The target is a PadR family transcriptional regulator from Brochothrix thermosphacta. Its site combines helices, strands and adjoining loops, and the binder is an antibody Fv with a heavy chain (HC) and a light chain (LC).

Target sequence: MESELKISSQMLKGILEGCILIVISRETVYGYEMNKKLQAFGFSPLSEGTIYPLLLKLQNKGLIESEQRLSPDGPKRKYFSLSDTGQVECERFIQQWRILRHSVDQLIEGGGSCDEGTNS

Starting design: VH: QVQLVQSGAEVKKPGSSVKVSCKASGGNVDNSTISWVRQAPGQGLEYLGWIYMGNGITKYNEKFKGRVTITADKSTSTAYMELSSLRSEDTAVYYCARDQQIGNTSTKLAYWGQGTMVTVSS VL: DVVMTQSPLSLPVTLGQPASISCRSSQSLLKNEFNTMLYWFQQRPGQSPRRLIYKVSNRDSGVPDRFSGSGSGTDFTLKISRVEAEDVGVYYCMQSLGPINTFGQGTKLEIK

This is the structural model for those sequences.
Amino acid sequence: MESELKISSQMLKGILEGCILIVISRETVYGYEMNKKLQAFGFSPLSEGTIYPLLLKLQNKGLIESEQRLSPDGPKRKYFSLSDTGQVECERFIQQWRILRHSVDQLIEGGGSCDEGTNS
Amino acid sequence: QVQLVQSGAEVKKPGSSVKVSCKASGGNVDNSTISWVRQAPGQGLEYLGWIYMGNGITKYNEKFKGRVTITADKSTSTAYMELSSLRSEDTAVYYCARDQQIGNTSTKLAYWGQGTMVTVSS
Amino acid sequence: DVVMTQSPLSLPVTLGQPASISCRSSQSLLKNEFNTMLYWFQQRPGQSPRRLIYKVSNRDSGVPDRFSGSGSGTDFTLKISRVEAEDVGVYYCMQSLGPINTFGQGTKLEIK
């Protein structure tokens, strides 16, 4: 995939927690893998100084849980999974995103001064 | 130590509503889930739904969709279950129960309230 | 919905003898790759339910070691190695695979 235009941190600010919940909903995930999982879907690389505080915040909100397990390469690592509350919040985020995406797409397709080629 | 204290017994007429309270104490109540479970006389346990005290997120058993509302008051550490449009088959003991946090995970229904008898009679 | 089926529904037991209660789920209770979401509760006459065992085999604090849980996938067992008079009551299994839990019908344990 070609990523010539990267999403700004300001645009990500409101959605990143929800995106992390979606990744964790699909599989139990090591914390250090989160950045790679997000990048596989076209997200810009995020520092560990960004990812780790978000994981802690979600855990403190009761949305994700963690367990320590031995990794294949020896050291114990934290795996993350959704709590019941996190599952509900993940589903809610997806619905909210679909509403927002539809609204923004309608504005774009309705034609605006920024994109005169857009028509639906 | 964890305690759940429920409001007292209620006698209601069909078509009315009942609101049962559950005051939680001990441990970090803000990071806990309070569930509601009922038991009709001589019957088994039936799960109604839950609330996460930290942010008020709820989930309900579809069987009770539209009739059950679960709320919380964080300032008093109290959860409430309201059941509307009461019928005689809603006669039951209503329990609240609280999850136990073990490390960074929770386990379900570790602590139970004393139960609240709700009788619906015409 | 995940259906939980207990057997037997009535279990008369001679004091001091073992007892075994079976619980079967309509689908696997393995959540993610690591946790099986099966719980056991005891309800003594006139009392609130009490959790005995969480996640198949973990005994709660204060539960006598004569109680043990086992099983995997869809088939689970609660065993009491030697039944005592205080064990009289109804035993329930419960699944917590999804956010809405469901209970088995209950097994009434009595001393015969």

All structures and binding effects described here are computed, and none is measured. Binder residues carry HC or LC, and numbered residues without a chain label are the target's. Numbering runs sequentially along each chain, with no antibody scheme applied. Each variant is built on and compared with the template, the best design so far.

## Variant 1

What does LC N32V, in CDR-L1, do to the starting design?

Prediction: The swap is expected to reduce affinity sharply. The asparagine rests against target S81, whereas the valine cannot be placed reliably. A branched, nonpolar group may suit this polar spot poorly.

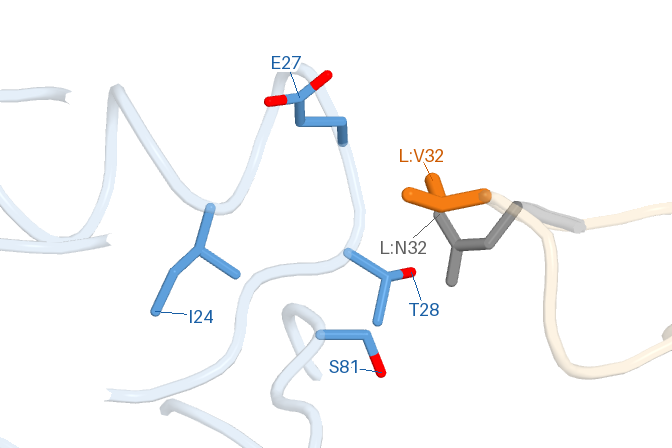
LC N32V, with the old side chain gray, the new one orange and target I24, E27, T28 and S81 blue. Each close-up shows one of several predicted models, with close polar atoms joined by dashes; a bond that most other predictions lack is treated as absent in the text.

## Variant 2

How does HC I57L, in CDR-H2, fare?

Prediction: It underperforms in silico. Isoleucine lies against T85 and V88 on a target helix. Leucine is the same size but branches differently, which may spoil the fit, though its position is uncertain.

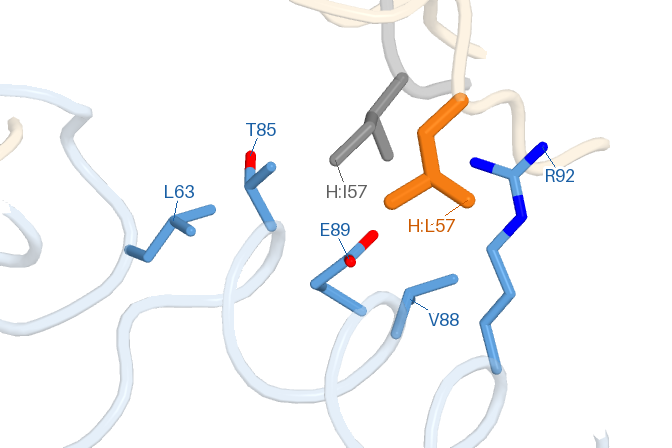
HC I57L near target T85, V88, E89 and R92.

## Variant 3

What follows from LC G98R, in CDR-L3?

Prediction: This swap is predicted to boost binding and joins the template. Glycine only grazes D84, and arginine makes no lasting target contact, so the benefit may be indirect. Elsewhere, HC T105 now meets E67, LC P99 meets Q87, and LC K31 hydrogen-bonds to the L82 backbone.

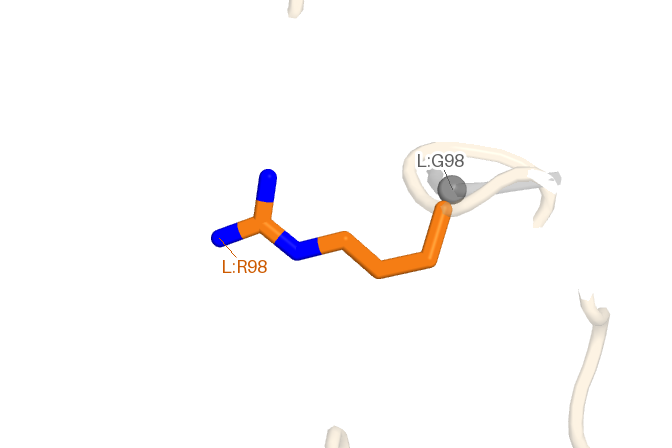
LC G98R, with no target residue near enough to draw.

## Variant 4

How do HC N31K and LC P99T perform together?

Prediction: The calculation favors the pair, and both carry forward. HC position 31, in CDR-H1, brushes N60 before and after, and threonine keeps proline's packing against D84 and Q87. These contacts do not explain the gain, and neither swap can be credited alone.

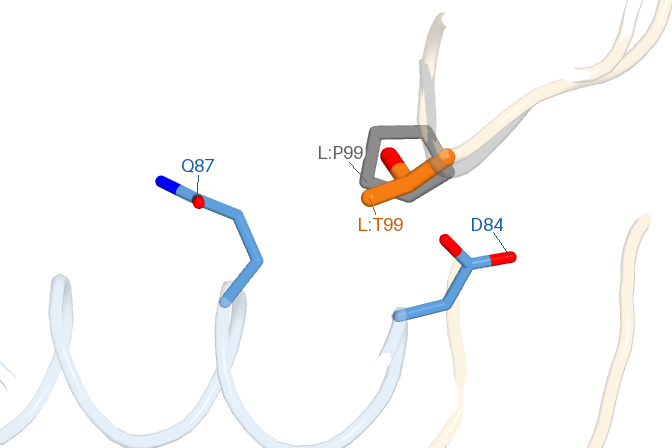
LC P99T beside target D84 and Q87.

## Variant 5

What happens with HC S106R, in CDR-H3, plus LC F34M, in CDR-L1?

Prediction: The combination is predicted to diminish binding. Serine's backbone and side-chain hydrogen bonds to E65 vanish, and arginine hardly reaches that glutamate despite its opposite charge. HC N104 also loses Q59. Methionine keeps the packing against T28, R69 and Y79 and adds a backbone hydrogen bond to R69, apparently without offsetting the losses.

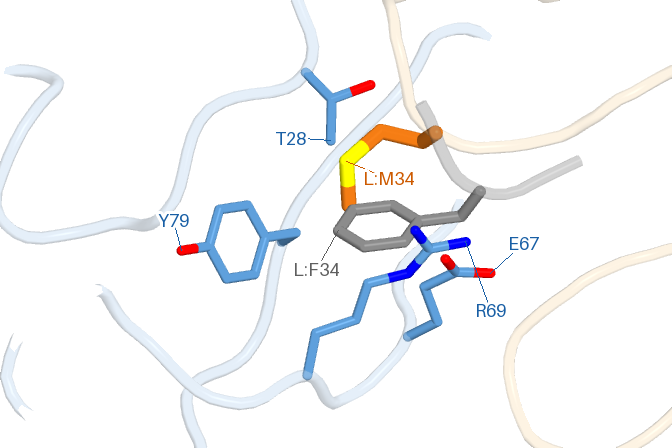
LC F34M among target T28, E67, R69 and Y79.

## Variant 6

What is the effect of HC S106Y with LC T99L?

Prediction: This variant is expected to enhance affinity and becomes the template. Tyrosine keeps the backbone hydrogen bond to E65 and trades serine's side-chain bond for packing against G62 and E65. Leucine, like threonine, sits against D84 and Q87. LC K31 gains a salt bridge to E65, while HC K59 loses one to E91. The larger side chains may bury more surface, but their contributions cannot be separated.

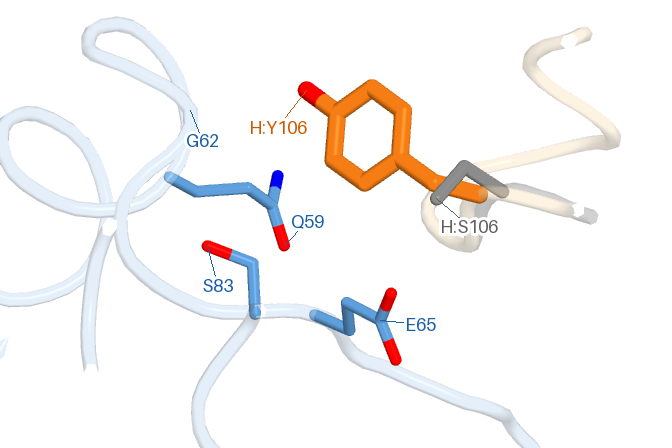
HC S106Y with target Q59, G62, E65 and S83.

## Variant 7

Where does HC N55T, in CDR-H2, rank?

Prediction: It is disfavored by the calculation. Asparagine skims L63 and T85, and threonine skims only T85. So faint a contact change leaves the result largely unexplained.

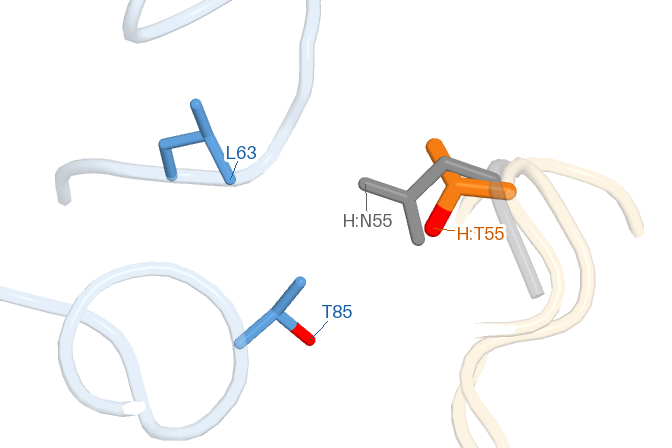
HC N55T near target L63 and T85.

## Variant 8

How does pairing LC N32T with LC L99Y turn out?

Prediction: The pair underperforms in silico. Threonine retains asparagine's light contact with T28 and S81. Tyrosine gives up leucine's contact with D84, lying against Q87, V88 and E91 and hydrogen-bonding to E91. LC K31 switches its salt bridge from E65 to D84, HC W50 loses T85, and HC I57 gains E89. This rearrangement may cost more than the new bond supplies.

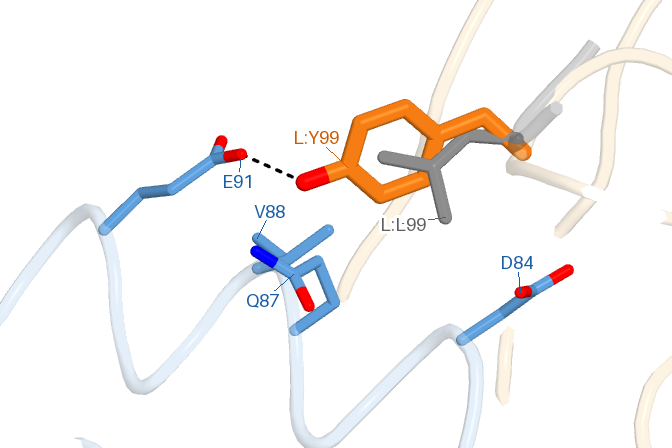
LC L99Y alongside target D84, Q87, V88 and E91.

## Variant 9

What does HC Y52F, in CDR-H2, do?

Prediction: Affinity is expected to stay about level, and the template stands. Without the hydroxyl, the ring still meets T85 but loses both the hydrogen bond to the K61 backbone and the packing there. Those K61 contacts therefore seem to add little.

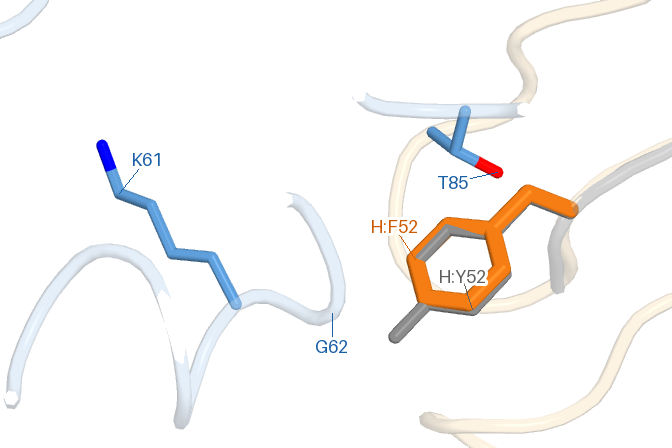
HC Y52F with target K61, G62 and T85.

## Variant 10

How does HC I57H compare with the template?

Prediction: The two roughly tie in silico, so isoleucine stays. Where isoleucine packs against T85 and V88, histidine hydrogen-bonds to T85 and E89 and lies against V88, E89 and R92. HC N55 also bonds to T85. The cost of stripping water from polar groups may cancel these additions.

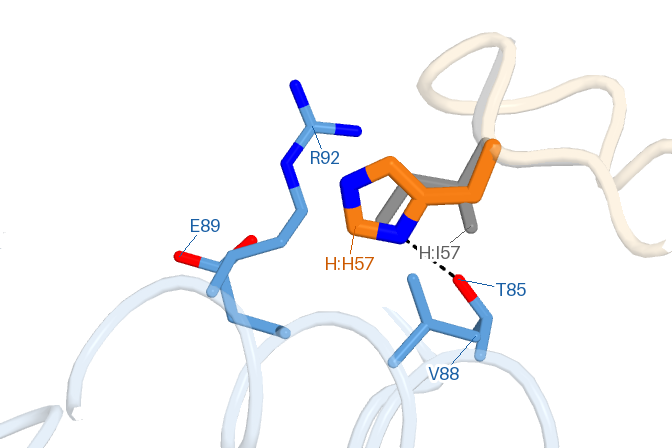
HC I57H facing target T85, V88, E89 and R92.

## Variant 11

What comes of HC I57Y?

Prediction: The calculation is about neutral, and the swap is not kept. Tyrosine leaves T85, packs along V88, E89 and R92, and hydrogen-bonds to the last two, while HC N55 bonds to T85. Again, extra polar contacts on this helix bring no predicted gain.

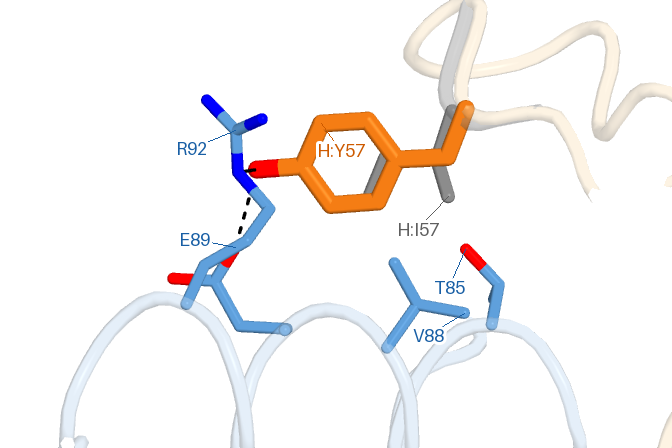
HC I57Y facing target T85, V88, E89 and R92.

## Variant 12

What results from HC N104D, in CDR-H3, with LC N32G?

Prediction: Together they are expected to reduce affinity. Aspartate preserves asparagine's hydrogen bonds and packing with S66 but loses Q59, and glycine drops the faint S81 contact. HC Y106 also loses G62, and LC K31 its bridge to E65. The new charge, a looser CDR-L1, or both could be responsible.

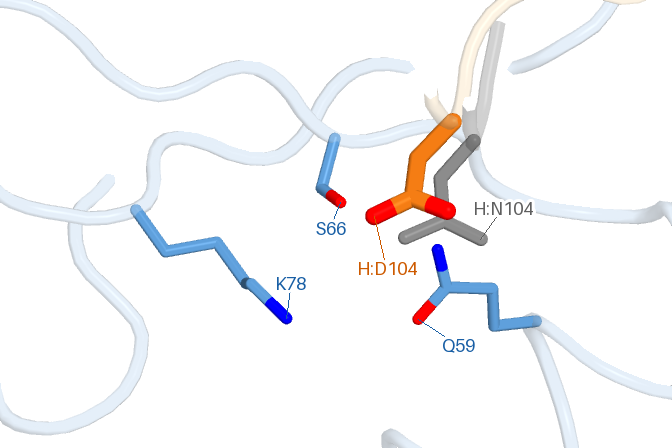
HC N104D near target Q59, S66 and K78.

## Variant 13

How does the design respond to HC K31N plus HC Y52Q?

Prediction: The swaps are predicted to diminish binding. The template's lysine packs against N60, which asparagine only brushes. Glutamine keeps T85 but loses K61. Since phenylalanine loses K61 without evident penalty, the missing ring or the missing lysine is the likelier cause.

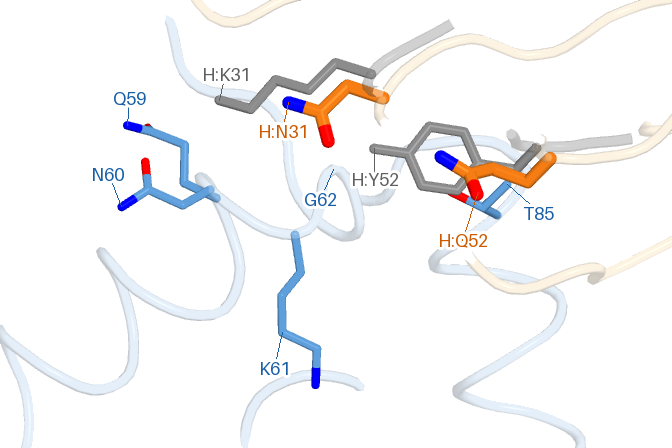
HC Y52Q and HC K31N with target N60, K61, G62 and T85.

## Variant 14

What is the outcome of HC T58L, in CDR-H2?

Prediction: Modelled binding is essentially unchanged, and threonine stays. Either side chain just grazes V88, suggesting a peripheral position, although LC L99 picks up contact with V88.

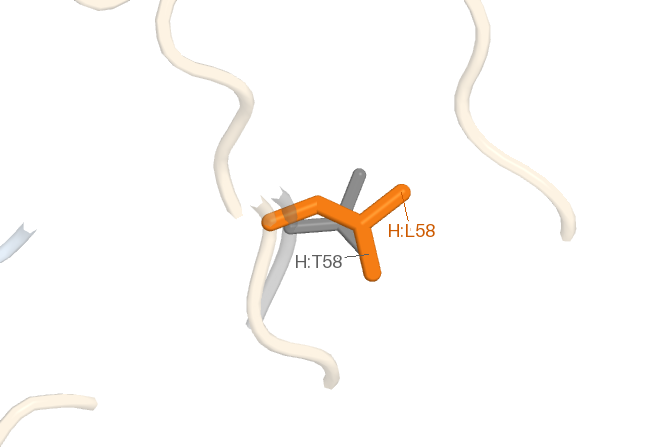
HC T58L, with no target residue near enough to draw.

## Variant 15

Where does HC Y106T with LC F34W land?

Prediction: It performs about as well as the template in silico and is not adopted. Threonine keeps the backbone bond to E65 and replaces tyrosine's packing with a side-chain bond to it. Tryptophan adds T28 to the R69 and Y79 contacts, while LC K31 loses its E65 bridge. Gains and losses may balance.

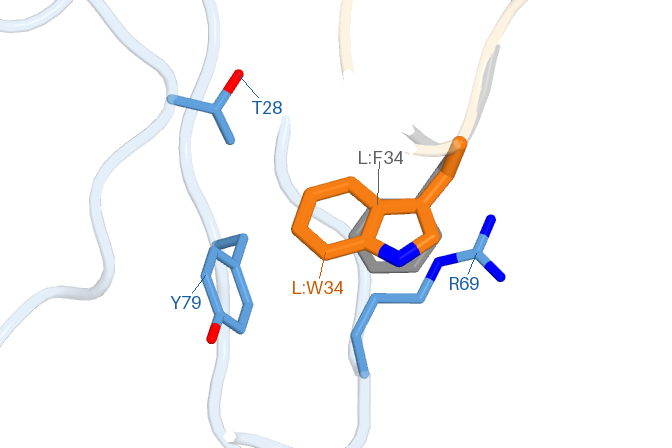
LC F34W among target T28, R69 and Y79.

## Variant 16

How does HC T105I, in CDR-H3, fare?

Prediction: The calculation shows no clear preference, so the template stands. Both branched side chains rest against E65 and E67, suggesting that shape matters more here than the hydroxyl.

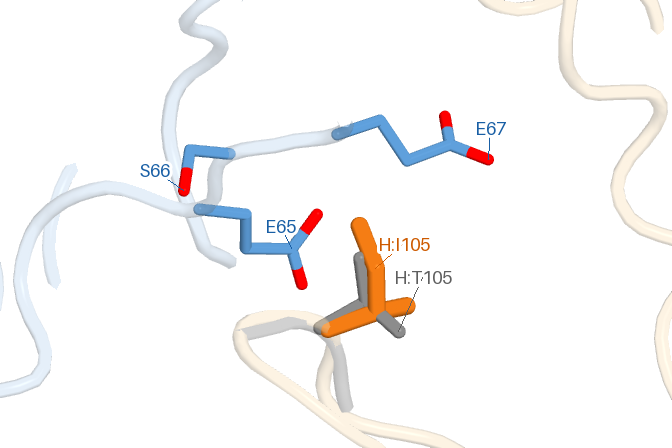
HC T105I beside target E65, S66 and E67.

## What the target wants

The best design overall is variant 6, which carries HC N31K, HC S106Y, LC G98R and LC P99L. It far outperforms the start in silico, and its interface is predicted with confidence.

Final design: VH: QVQLVQSGAEVKKPGSSVKVSCKASGGNVDKSTISWVRQAPGQGLEYLGWIYMGNGITKYNEKFKGRVTITADKSTSTAYMELSSLRSEDTAVYYCARDQQIGNTYTKLAYWGQGTMVTVSS VL: DVVMTQSPLSLPVTLGQPASISCRSSQSLLKNEFNTMLYWFQQRPGQSPRRLIYKVSNRDSGVPDRFSGSGSGTDFTLKISRVEAEDVGVYYCMQSLRLINTFGQGTKLEIK

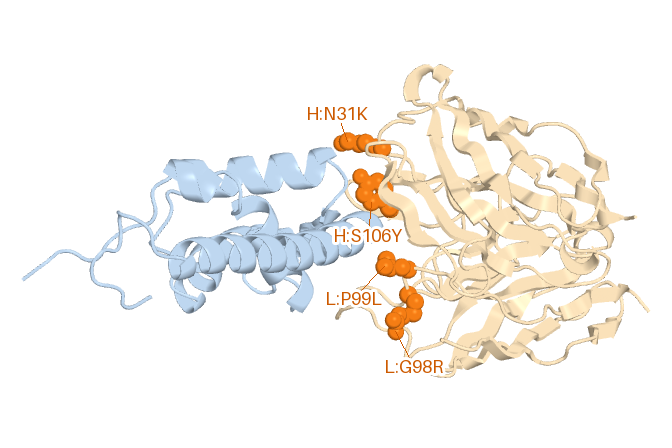
The final complex, with the target pale blue, the binder pale orange and side chains that differ from the start as orange spheres.

Along the target's strands, the predictions favor hydrogen bonds backed by packing. HC N104 bonds to S66, HC Y106 to E65 through its backbone, and LC N35 to E67, while aromatic LC F34 covers R69 and Y79. Lysines meet the acidic residues, HC K108 pairing with D84 and LC K31 with E65, though neither lysine is varied.

On the helices, the favored design presents aromatic or aliphatic side chains: HC W50, HC Y52, HC I57 and LC L99 cover D84, T85, Q87 and V88. Phenylalanine serves about equally at HC 52, as do histidine and tyrosine at HC 57. HC K31 rests on N60, and LC R98 is favored without a stable contact of its own.

The predictions argue against valine at LC 32, leucine at HC 57 and threonine at HC 55. Every variant replacing LC N32 underperforms. Arginine at HC 106, aspartate at HC 104, glutamine at HC 52 and tyrosine at LC 99 are also suspect, though each appears only in a pair. Added hydrogen bonds alone are no reason to expect tighter binding.